The target was a HotDog ACOT-type domain-containing protein from Bacteroidota, and the sequence used may represent a single domain of it.

Target sequence: MEERIRKTVTRQCRAIFPNTLNANNTLFGGEAMKWMDEVAYITATRFTRQKMFTLKTEDIKFLKSISPNSIVEVIGKVEKADPIKLRVILEMYSEDMYSDSREKVMESVFIFVALNDHNKPVRIDYSRLEQEFELV

The binder was a nanobody (VHH) of 119 residues, with this starting sequence: QLQLVESGGGLVQPGGSLRLSCEASGFTSEVDLMGWYRQAPGKQRELVAFINSMGRAGYADSVKGRFTISRDNAKNTVYLQMNSLRPEDTAIYYCAAFELSEDDVEIYWGKGTPVTVSS

In silico complex, binder last:
Amino acid sequence: MEERIRKTVTRQCRAIFPNTLNANNTLFGGEAMKWMDEVAYITATRFTRQKMFTLKTEDIKFLKSISPNSIVEVIGKVEKADPIKLRVILEMYSEDMYSDSREKVMESVFIFVALNDHNKPVRIDYSRLEQEFELV
Amino acid sequence: QLQLVESGGGLVQPGGSLRLSCEASGFTSEVDLMGWYRQAPGKQRELVAFINSMGRAGYADSVKGRFTISRDNAKNTVYLQMNSLRPEDTAIYYCAAFELSEDDVEIYWGKGTPVTVSS
């Protein structure tokens, strides 16, 4: 379990230029949540290799605004793996393009449920993770 | 107590449109996941569409591009816009609310609203 969590940490970087995120905060909030949702989905899918669906988000924290001329990194990591729900913690960092300054700007938790081939919520099957080591 | 009330079903010609509504009442908190299922004569009940509290939706392949699910959280109401209807869409349409815990899935069903697509 712990090794699977570590191996499925997902990172995505984007460059932010001066006119990408202007004073229009509503656009920034929606775009940031879209980026986090994408990373969360990838993390959940790589962890379970099942069809995952975002149930909801929790604990959304907007810590700092993102400056122009920055690099944004979104990091997704499984926080808790329950039989029905998978919790993925999302962190977003902003770093200056021209210095080593880096700070957390946003965090949230994304909660996923697994779906079967008929799109019905089902229990997450963690037994496949153990079988990967038996194939050799 | 916990109640799901569907409306909007009826008879429509092929190529027509219908809009189904489902109002949820008696829930103590916001329902995280809601959806529509359908059951044609002689078939098992199957998923049509589902939507979470943030408005993110999923669809069965057979209805993608023709059906749109939407939600009004203030009214605890979910809608299904059905366009370009076909005879194979004929079924009883059921509203569903999913109560998901860490360990279990419970599904609450409405009474169903019949939809017939025929000449």

The site on the target was built mainly from strands. They supplied the hydrophobic Phe53, Leu55, Val113, Leu115, Pro121 and Val122, joined by Ile84 from a loop. Its polar and charged residues included Asp37, Thr54, Lys56, Asp82, Lys85, Asn119 and Arg123. Numbering is sequential along each chain and follows no antibody scheme.

All structures and binding effects described here were predicted by computation, and none was measured. Each candidate was made from, and compared with, the best design so far, called the reference.

## Candidate 1: Phe50Tyr and Phe98Arg

When Phe50Tyr and Phe98Arg were modeled, the complex was greatly destabilized. In the starting design, Phe50 of CDR2 lay against target Phe53, Leu115 and Asn119, and Phe98 of CDR3 against target Pro121. The candidate could not be placed reliably. A hydroxyl and a charge may have suited these largely nonpolar contacts poorly, but their effects could not be separated.

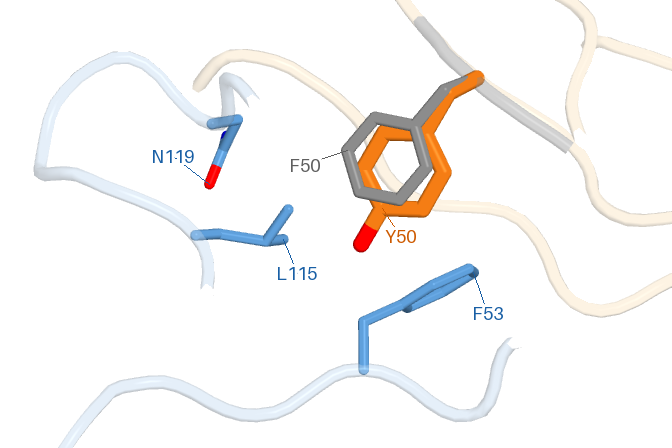
Phe50Tyr overlaid on the earlier pose, with the old side chain gray, the new one orange, and target Phe53, Leu115 and Asn119 blue. Throughout, dashed lines are the polar contacts of just the one model drawn; the discussion ignores those that don't recur across predictions.

## Candidate 2: Leu33Arg and Glu102Arg

Leu33Arg with Glu102Arg yielded a binder predicted to grip the target far less firmly than the reference. Leu33 of CDR1 had touched target Phe53, while Glu102 of CDR3 had sat beside target Asp82 and shared a backbone hydrogen bond with target Ile84. No dependable pose emerged. Arginine at 102 could in principle complement Asp82, so burying a charge at 33 seemed the likelier problem.

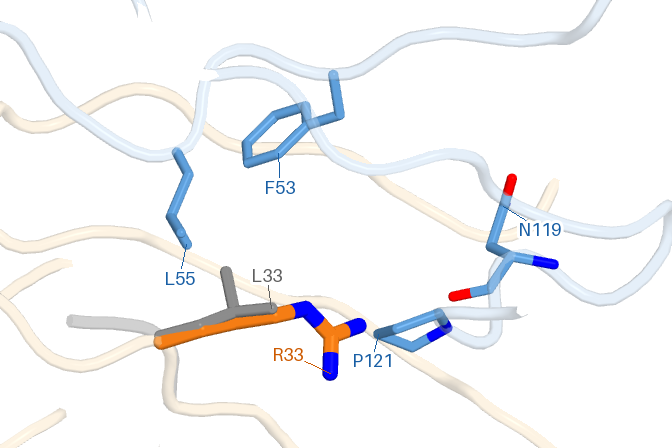
Leu33Arg overlaid on the earlier pose, with target Phe53, Leu55, Asn119 and Pro121.

## Candidate 3: Phe98Trp

Put simply, Phe98Trp made the binder stick more tightly in the prediction. Both rings rested on target Pro121, and the larger indole probably covered the proline more fully. The gain came although binder Asp32 stopped packing against target Lys56 and binder Val105 drew away from Pro121. This candidate became the reference.

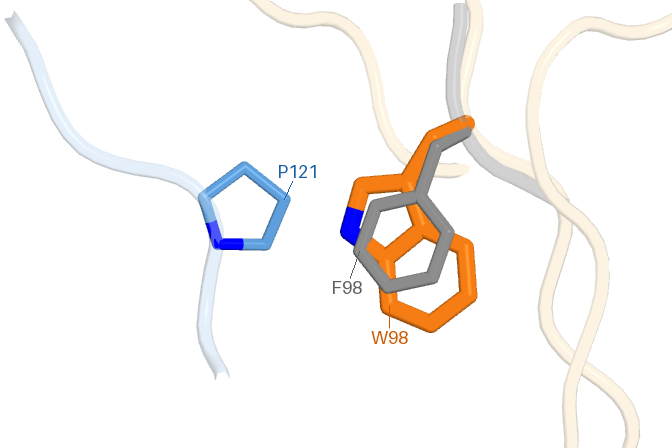
Phe98Trp with target Pro121.

## Candidate 4: Gly58Leu and Val105Ile

Modeling Gly58Leu and Val105Ile together stabilized the complex. Gly58 of CDR2 had made no lasting contact, whereas leucine reached target Phe53 and Asn119. In CDR3, Val105 had met only target Ile84, and isoleucine added Pro121 and Val122. Binder Leu100 also gained contact with target Val113. Both substitutions plausibly buried more nonpolar surface, so neither could take sole credit. Both were carried into the new reference.

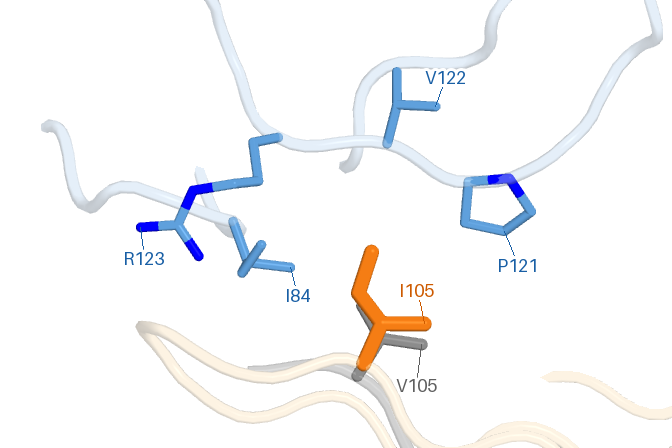
Val105Ile with target Ile84, Pro121, Val122 and Arg123.

## Candidate 5: Trp98Phe and Glu102Asp

Trp98Phe with Glu102Asp gave a binder expected to hold the target about as firmly as the reference. Phenylalanine still lay on target Pro121, and aspartate kept both the backbone bond to target Ile84 and the like charge near target Asp82. Binder Leu33 lost contact with target Leu55. The contacts did not explain why tryptophan's earlier advantage failed to show here. The reference kept Trp98.

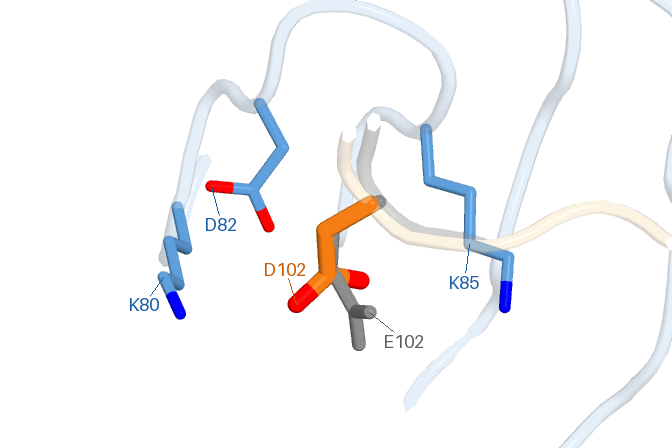
Glu102Asp with target Lys80, Asp82 and Lys85.

## Candidate 6: Asp32Trp and Glu102Gln

With Asp32Trp and Glu102Gln, the binder was predicted to stick much as before. In CDR1, Asp32's salt bridge to target Lys56 gave way to tryptophan packing against target Leu55, Lys56, Lys85 and Ile111, and binder Glu30 paired with Lys56 instead. Gln102 removed the like charge near target Asp82 but lost the backbone bond, only grazing target Pro83 and Ile84. Gains and losses may have cancelled, and neither substitution was kept.

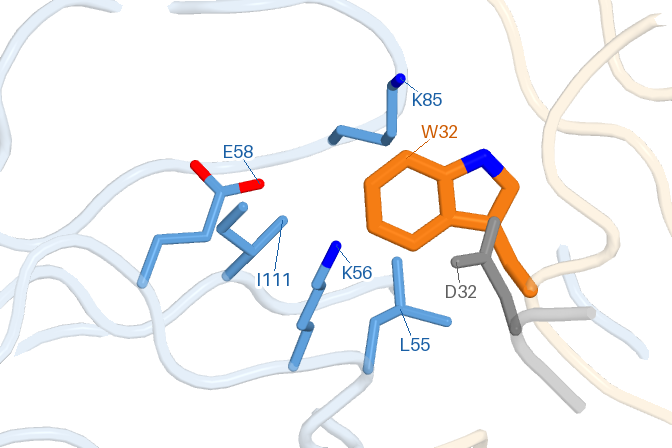
Asp32Trp with target Leu55, Lys56, Glu58, Lys85 and Ile111.

## Candidate 7: Asp32Glu and Asn52Leu

When Asp32Glu and Asn52Leu were modeled, the complex became much less stable. The longer Glu32 formed salt bridges with target Lys85 as well as Lys56. In CDR2, Leu52 stayed against target Phe53 and Leu55 but could not reproduce asparagine's hydrogen bond to the target Thr54 backbone. Binder Leu33 also came away from Phe53 and Leu55. Disruption of this patch may have outweighed the extra salt bridge.

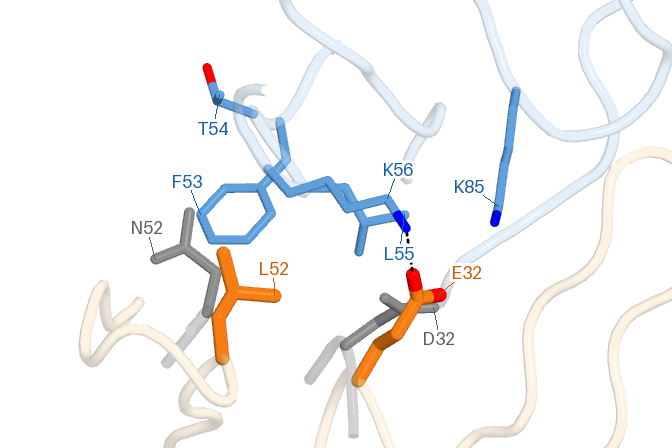
Asn52Leu and Asp32Glu with target Phe53, Thr54, Leu55, Lys56 and Lys85.

## Candidate 8: Leu33Asp

Leu33Asp yielded a binder with a far weaker predicted grip than the reference. Leucine had contacted target Phe53 and Leu55, and aspartate retained only Leu55. Binder Phe50 and Arg56 lost Phe53 too. New contacts, from binder Tyr37 to target Asn119 and Lys120 and from binder Trp98 to Phe53, did not compensate. A carboxylate was probably costly to strip of water in this hydrophobic patch.

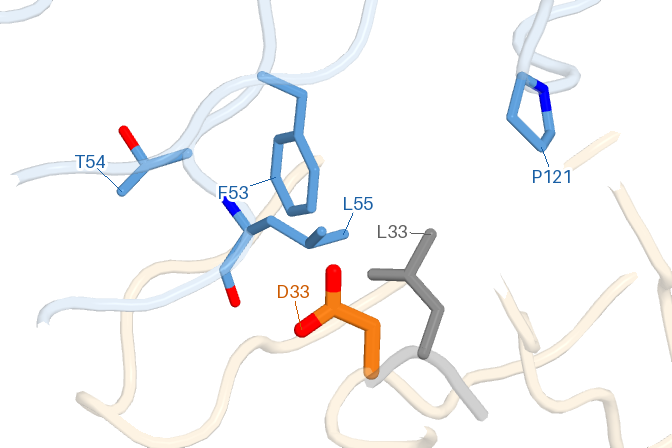
Leu33Asp with target Phe53, Thr54, Leu55 and Pro121.

## Candidate 9: Ile105His

In short, Ile105His made the modeled binder stick less tightly. Isoleucine had spanned target Ile84, Pro121 and Val122, while histidine reached only Ile84. The flat, more polar ring apparently fitted this nonpolar surface less well than a branched aliphatic chain.

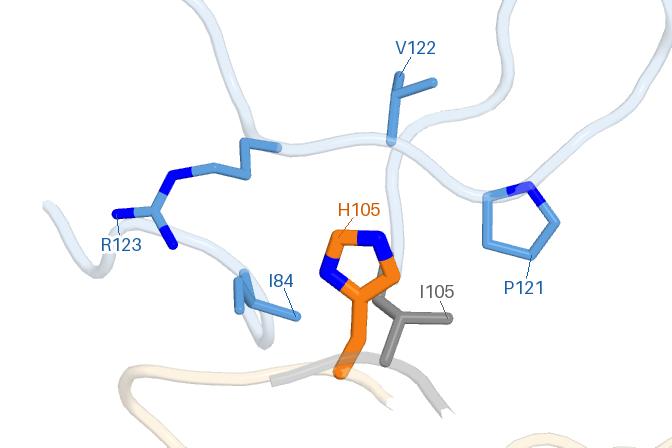
Ile105His with target Ile84, Pro121, Val122 and Arg123.

## Candidate 10: Asn52Asp

Asn52Asp strongly destabilized the computed complex. Aspartate remained against target Phe53 and Leu55, but the hydrogen bond to the target Thr54 backbone disappeared, although binder Arg56 now packed against that threonine. Since the side chain hardly changed shape, the likely cause was a negative charge held against nonpolar residues without a hydrogen bond to offset it.

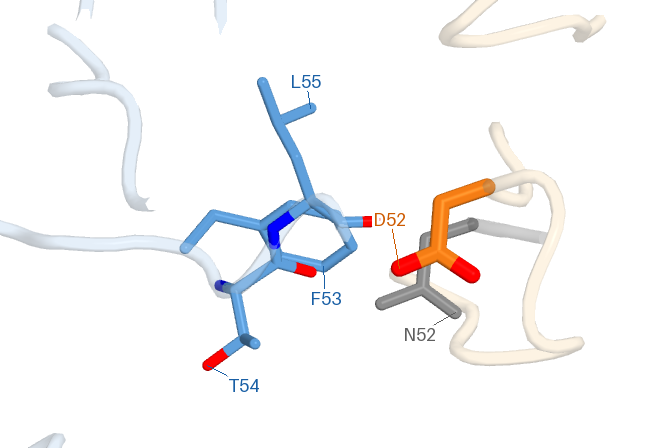
Asn52Asp with target Phe53, Thr54 and Leu55.

## Candidate 11: Ser53Ile and Ala57His

Ser53Ile with Ala57His produced a binder predicted to grip about as firmly as the reference. Before and after, binder position 53 only brushed target Leu55 and Lys56, and binder position 57 only brushed target Phe53. These CDR2 side chains seemed too peripheral to matter. A new hydrogen bond from binder Asn52 to the target Leu55 backbone brought no evident benefit, and the reference stood.

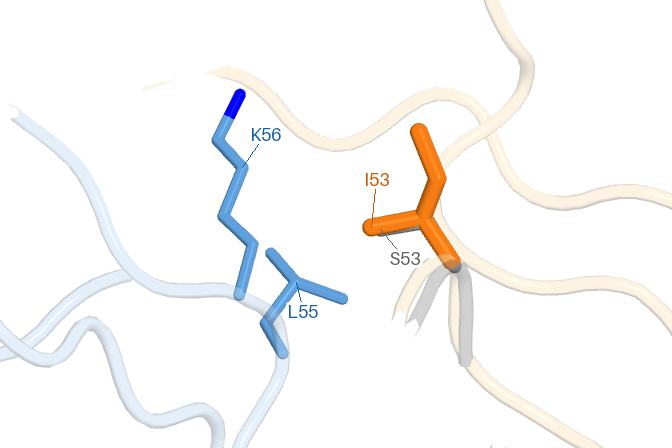
Binder Ser53Ile with target Leu55 and Lys56.

## Candidate 12: Asp32Trp and Ile105Glu

Asp32Trp and Ile105Glu made the binder stick far less tightly in the prediction. They replaced the salt-bridge partner of target Lys56 and the side chain covering target Ile84, Pro121 and Val122, and no trustworthy pose resulted. Because Asp32Trp had been tolerated in candidate 6, though with a different partner, suspicion fell mainly on the charge brought to the nonpolar surface under position 105.

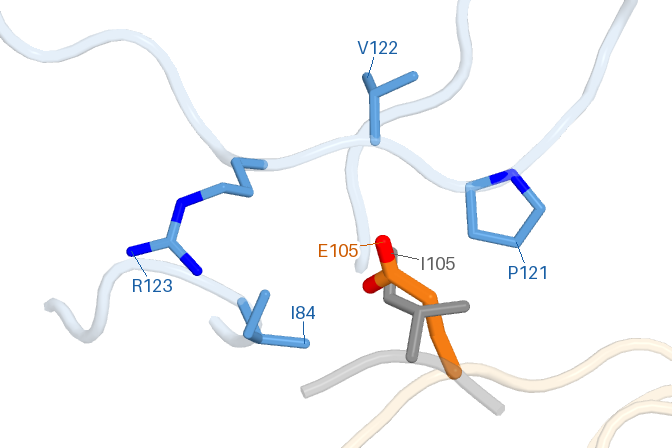
Ile105Glu overlaid on the earlier pose, with target Ile84, Pro121, Val122 and Arg123.

## Candidate 13: Ser101Tyr

When Ser101Tyr was modeled, the stability of the complex was essentially unaffected. Like serine, tyrosine at this CDR3 position merely skimmed target Ile84 and Lys85, so the ring apparently found little to bury. Binder Asp103 exchanged its backbone hydrogen bond to target Arg123 for a salt bridge. The substitution was not retained.

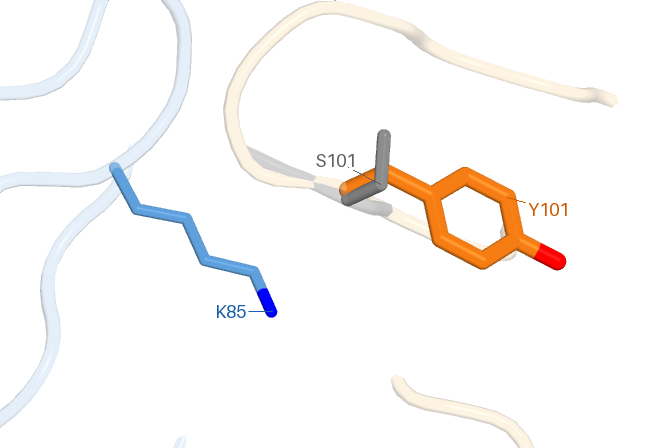
Ser101Tyr with target Lys85.

## Candidate 14: Leu33Ile

Leu33Ile yielded a binder expected to grip less firmly than the reference. Isoleucine still met target Phe53 and Leu55, but binder Arg56 lost its hydrogen bond to target Thr54. Target Ile84 also lost its packing with binder Leu100 and its backbone bond with binder Glu102. Branching closer to the backbone may have shifted how the binder sat, suggesting that shape mattered here as well as hydrophobicity.

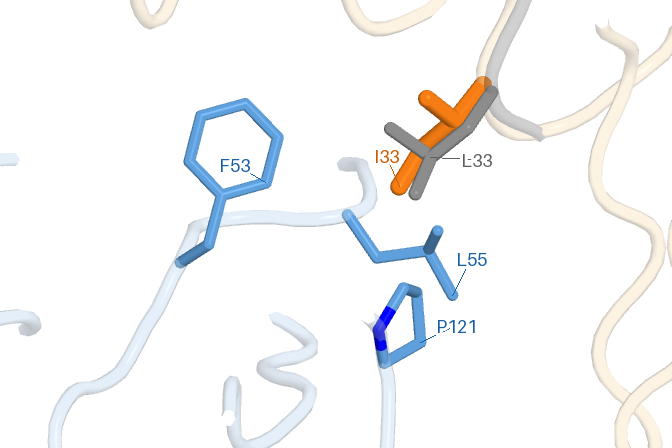
Leu33Ile with target Phe53, Leu55 and Pro121.

## Candidate 15: Met54Gly

Put simply, Met54Gly left predicted binding about as tight as before. Met54 of CDR2 had lain across target Thr54, Lys56 and Thr57, and glycine made no persistent contact. Binder Asn52 gained a hydrogen bond to the target Leu55 backbone. Either that bond compensated, or methionine had contributed little on this fairly polar stretch. The reference kept Met54.

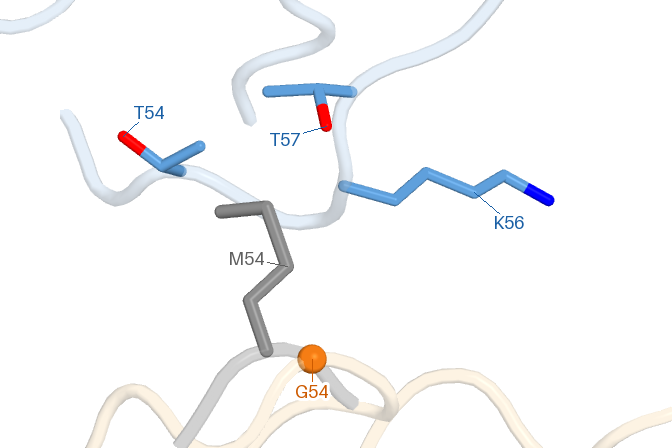
Binder Met54Gly with target Thr54, Lys56 and Thr57.

## Candidate 16: Glu102Asp

Modeled alone, Glu102Asp left the complex about as stable as the reference and was not adopted. The shorter acid remained near target Asp82 and preserved the bond to target Ile84, as expected of a link between backbones. Binder Arg56 lost its hydrogen bond to target Thr54 at no apparent cost, so that loss alone was unlikely to explain candidate 14.

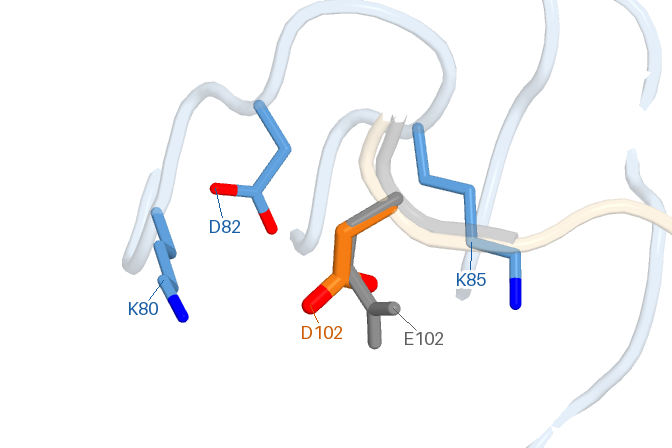
Glu102Asp with target Lys80, Asp82 and Lys85.

## Candidate 17: Asn52Ile and Ser101Leu

Asn52Ile with Ser101Leu gave a binder with a weaker computed grip. Ile52 kept target Leu55 but lost Phe53 and the Thr54 backbone bond, while Leu101 stayed at the margin near target Ile84. Binder Asp32 lost its salt bridge, and binder Leu33 left Phe53. Since position 101 had accepted tyrosine, the change at 52 was the more probable cause.

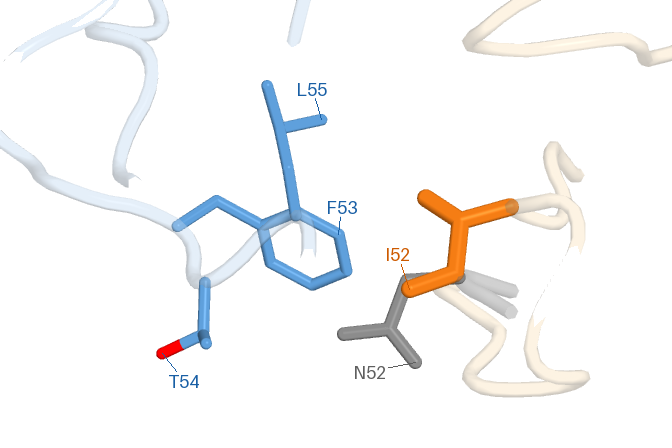
Asn52Ile with target Phe53, Thr54 and Leu55.

## Candidate 18: Asn52Val and Met54Asp

With Asn52Val and Met54Asp, the binder was predicted to stick about as tightly as before. Val52 gave up the bond to the target Thr54 backbone but kept target Phe53 and Leu55. Asp54 shed methionine's packing and scarcely reached target Lys56. Binder Asp32 again lost its salt bridge, and binder Leu33 its Phe53 contact. Small, uncharged valine may have been easier to accommodate, or Asp54 may have been attracted to Lys56, but the contacts did not settle this. Neither substitution was kept.

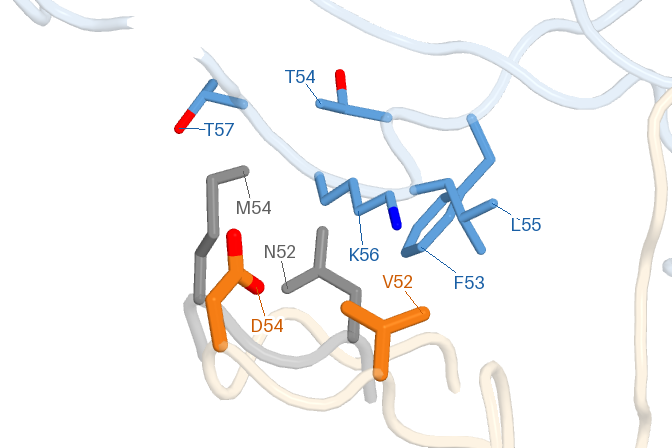
Binder Asn52Val and Met54Asp with target Phe53, Thr54, Leu55, Lys56 and Thr57.

## The final design

The best design was candidate 4, carrying Gly58Leu, Phe98Trp and Val105Ile. Its predicted binding was far better than that of the starting design, with moderate confidence in the modeled interface.

Final sequence: QLQLVESGGGLVQPGGSLRLSCEASGFTSEVDLMGWYRQAPGKQRELVAFINSMGRALYADSVKGRFTISRDNAKNTVYLQMNSLRPEDTAIYYCAAWELSEDDIEIYWGKGTPVTVSS

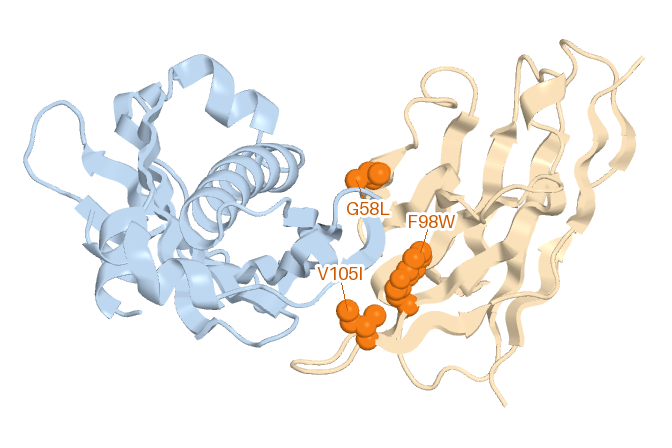
The whole final complex, with the target pale blue, the binder pale orange, and the side chains of Gly58Leu, Phe98Trp and Val105Ile as orange spheres.

## What the target wanted from a binder

The predictions favored well-fitted nonpolar cover on two target patches. Around target Phe53 and Leu55, this came from binder Leu33, Phe50 and Leu58, with even isoleucine a poorer choice at 33. Around target Ile84, Pro121 and Val122, it came from binder Leu100, Ile105 and an aromatic ring at 98, where tryptophan helped in one background but showed no clear edge in another. Leu58 and Ile105 were shown to help only as a pair.

At binder position 52, the predictions favored neutral asparagine bonded to the target backbone, although valine alongside Asp54 did about as well without that bond. Binder Arg56 paired with target Asp37, and the CDR3 backbone bonded to target Ile84, Lys85 and Arg123, but these links were not tested in isolation. Binder positions 32, 53, 54, 57, 101 and 102 each accepted some change without gain.

The main thing to avoid was charge at binder positions 33, 52, 98 or 105, since every candidate that placed one there was predicted to bind far more weakly. That effect was isolated only for aspartate at 33 and 52.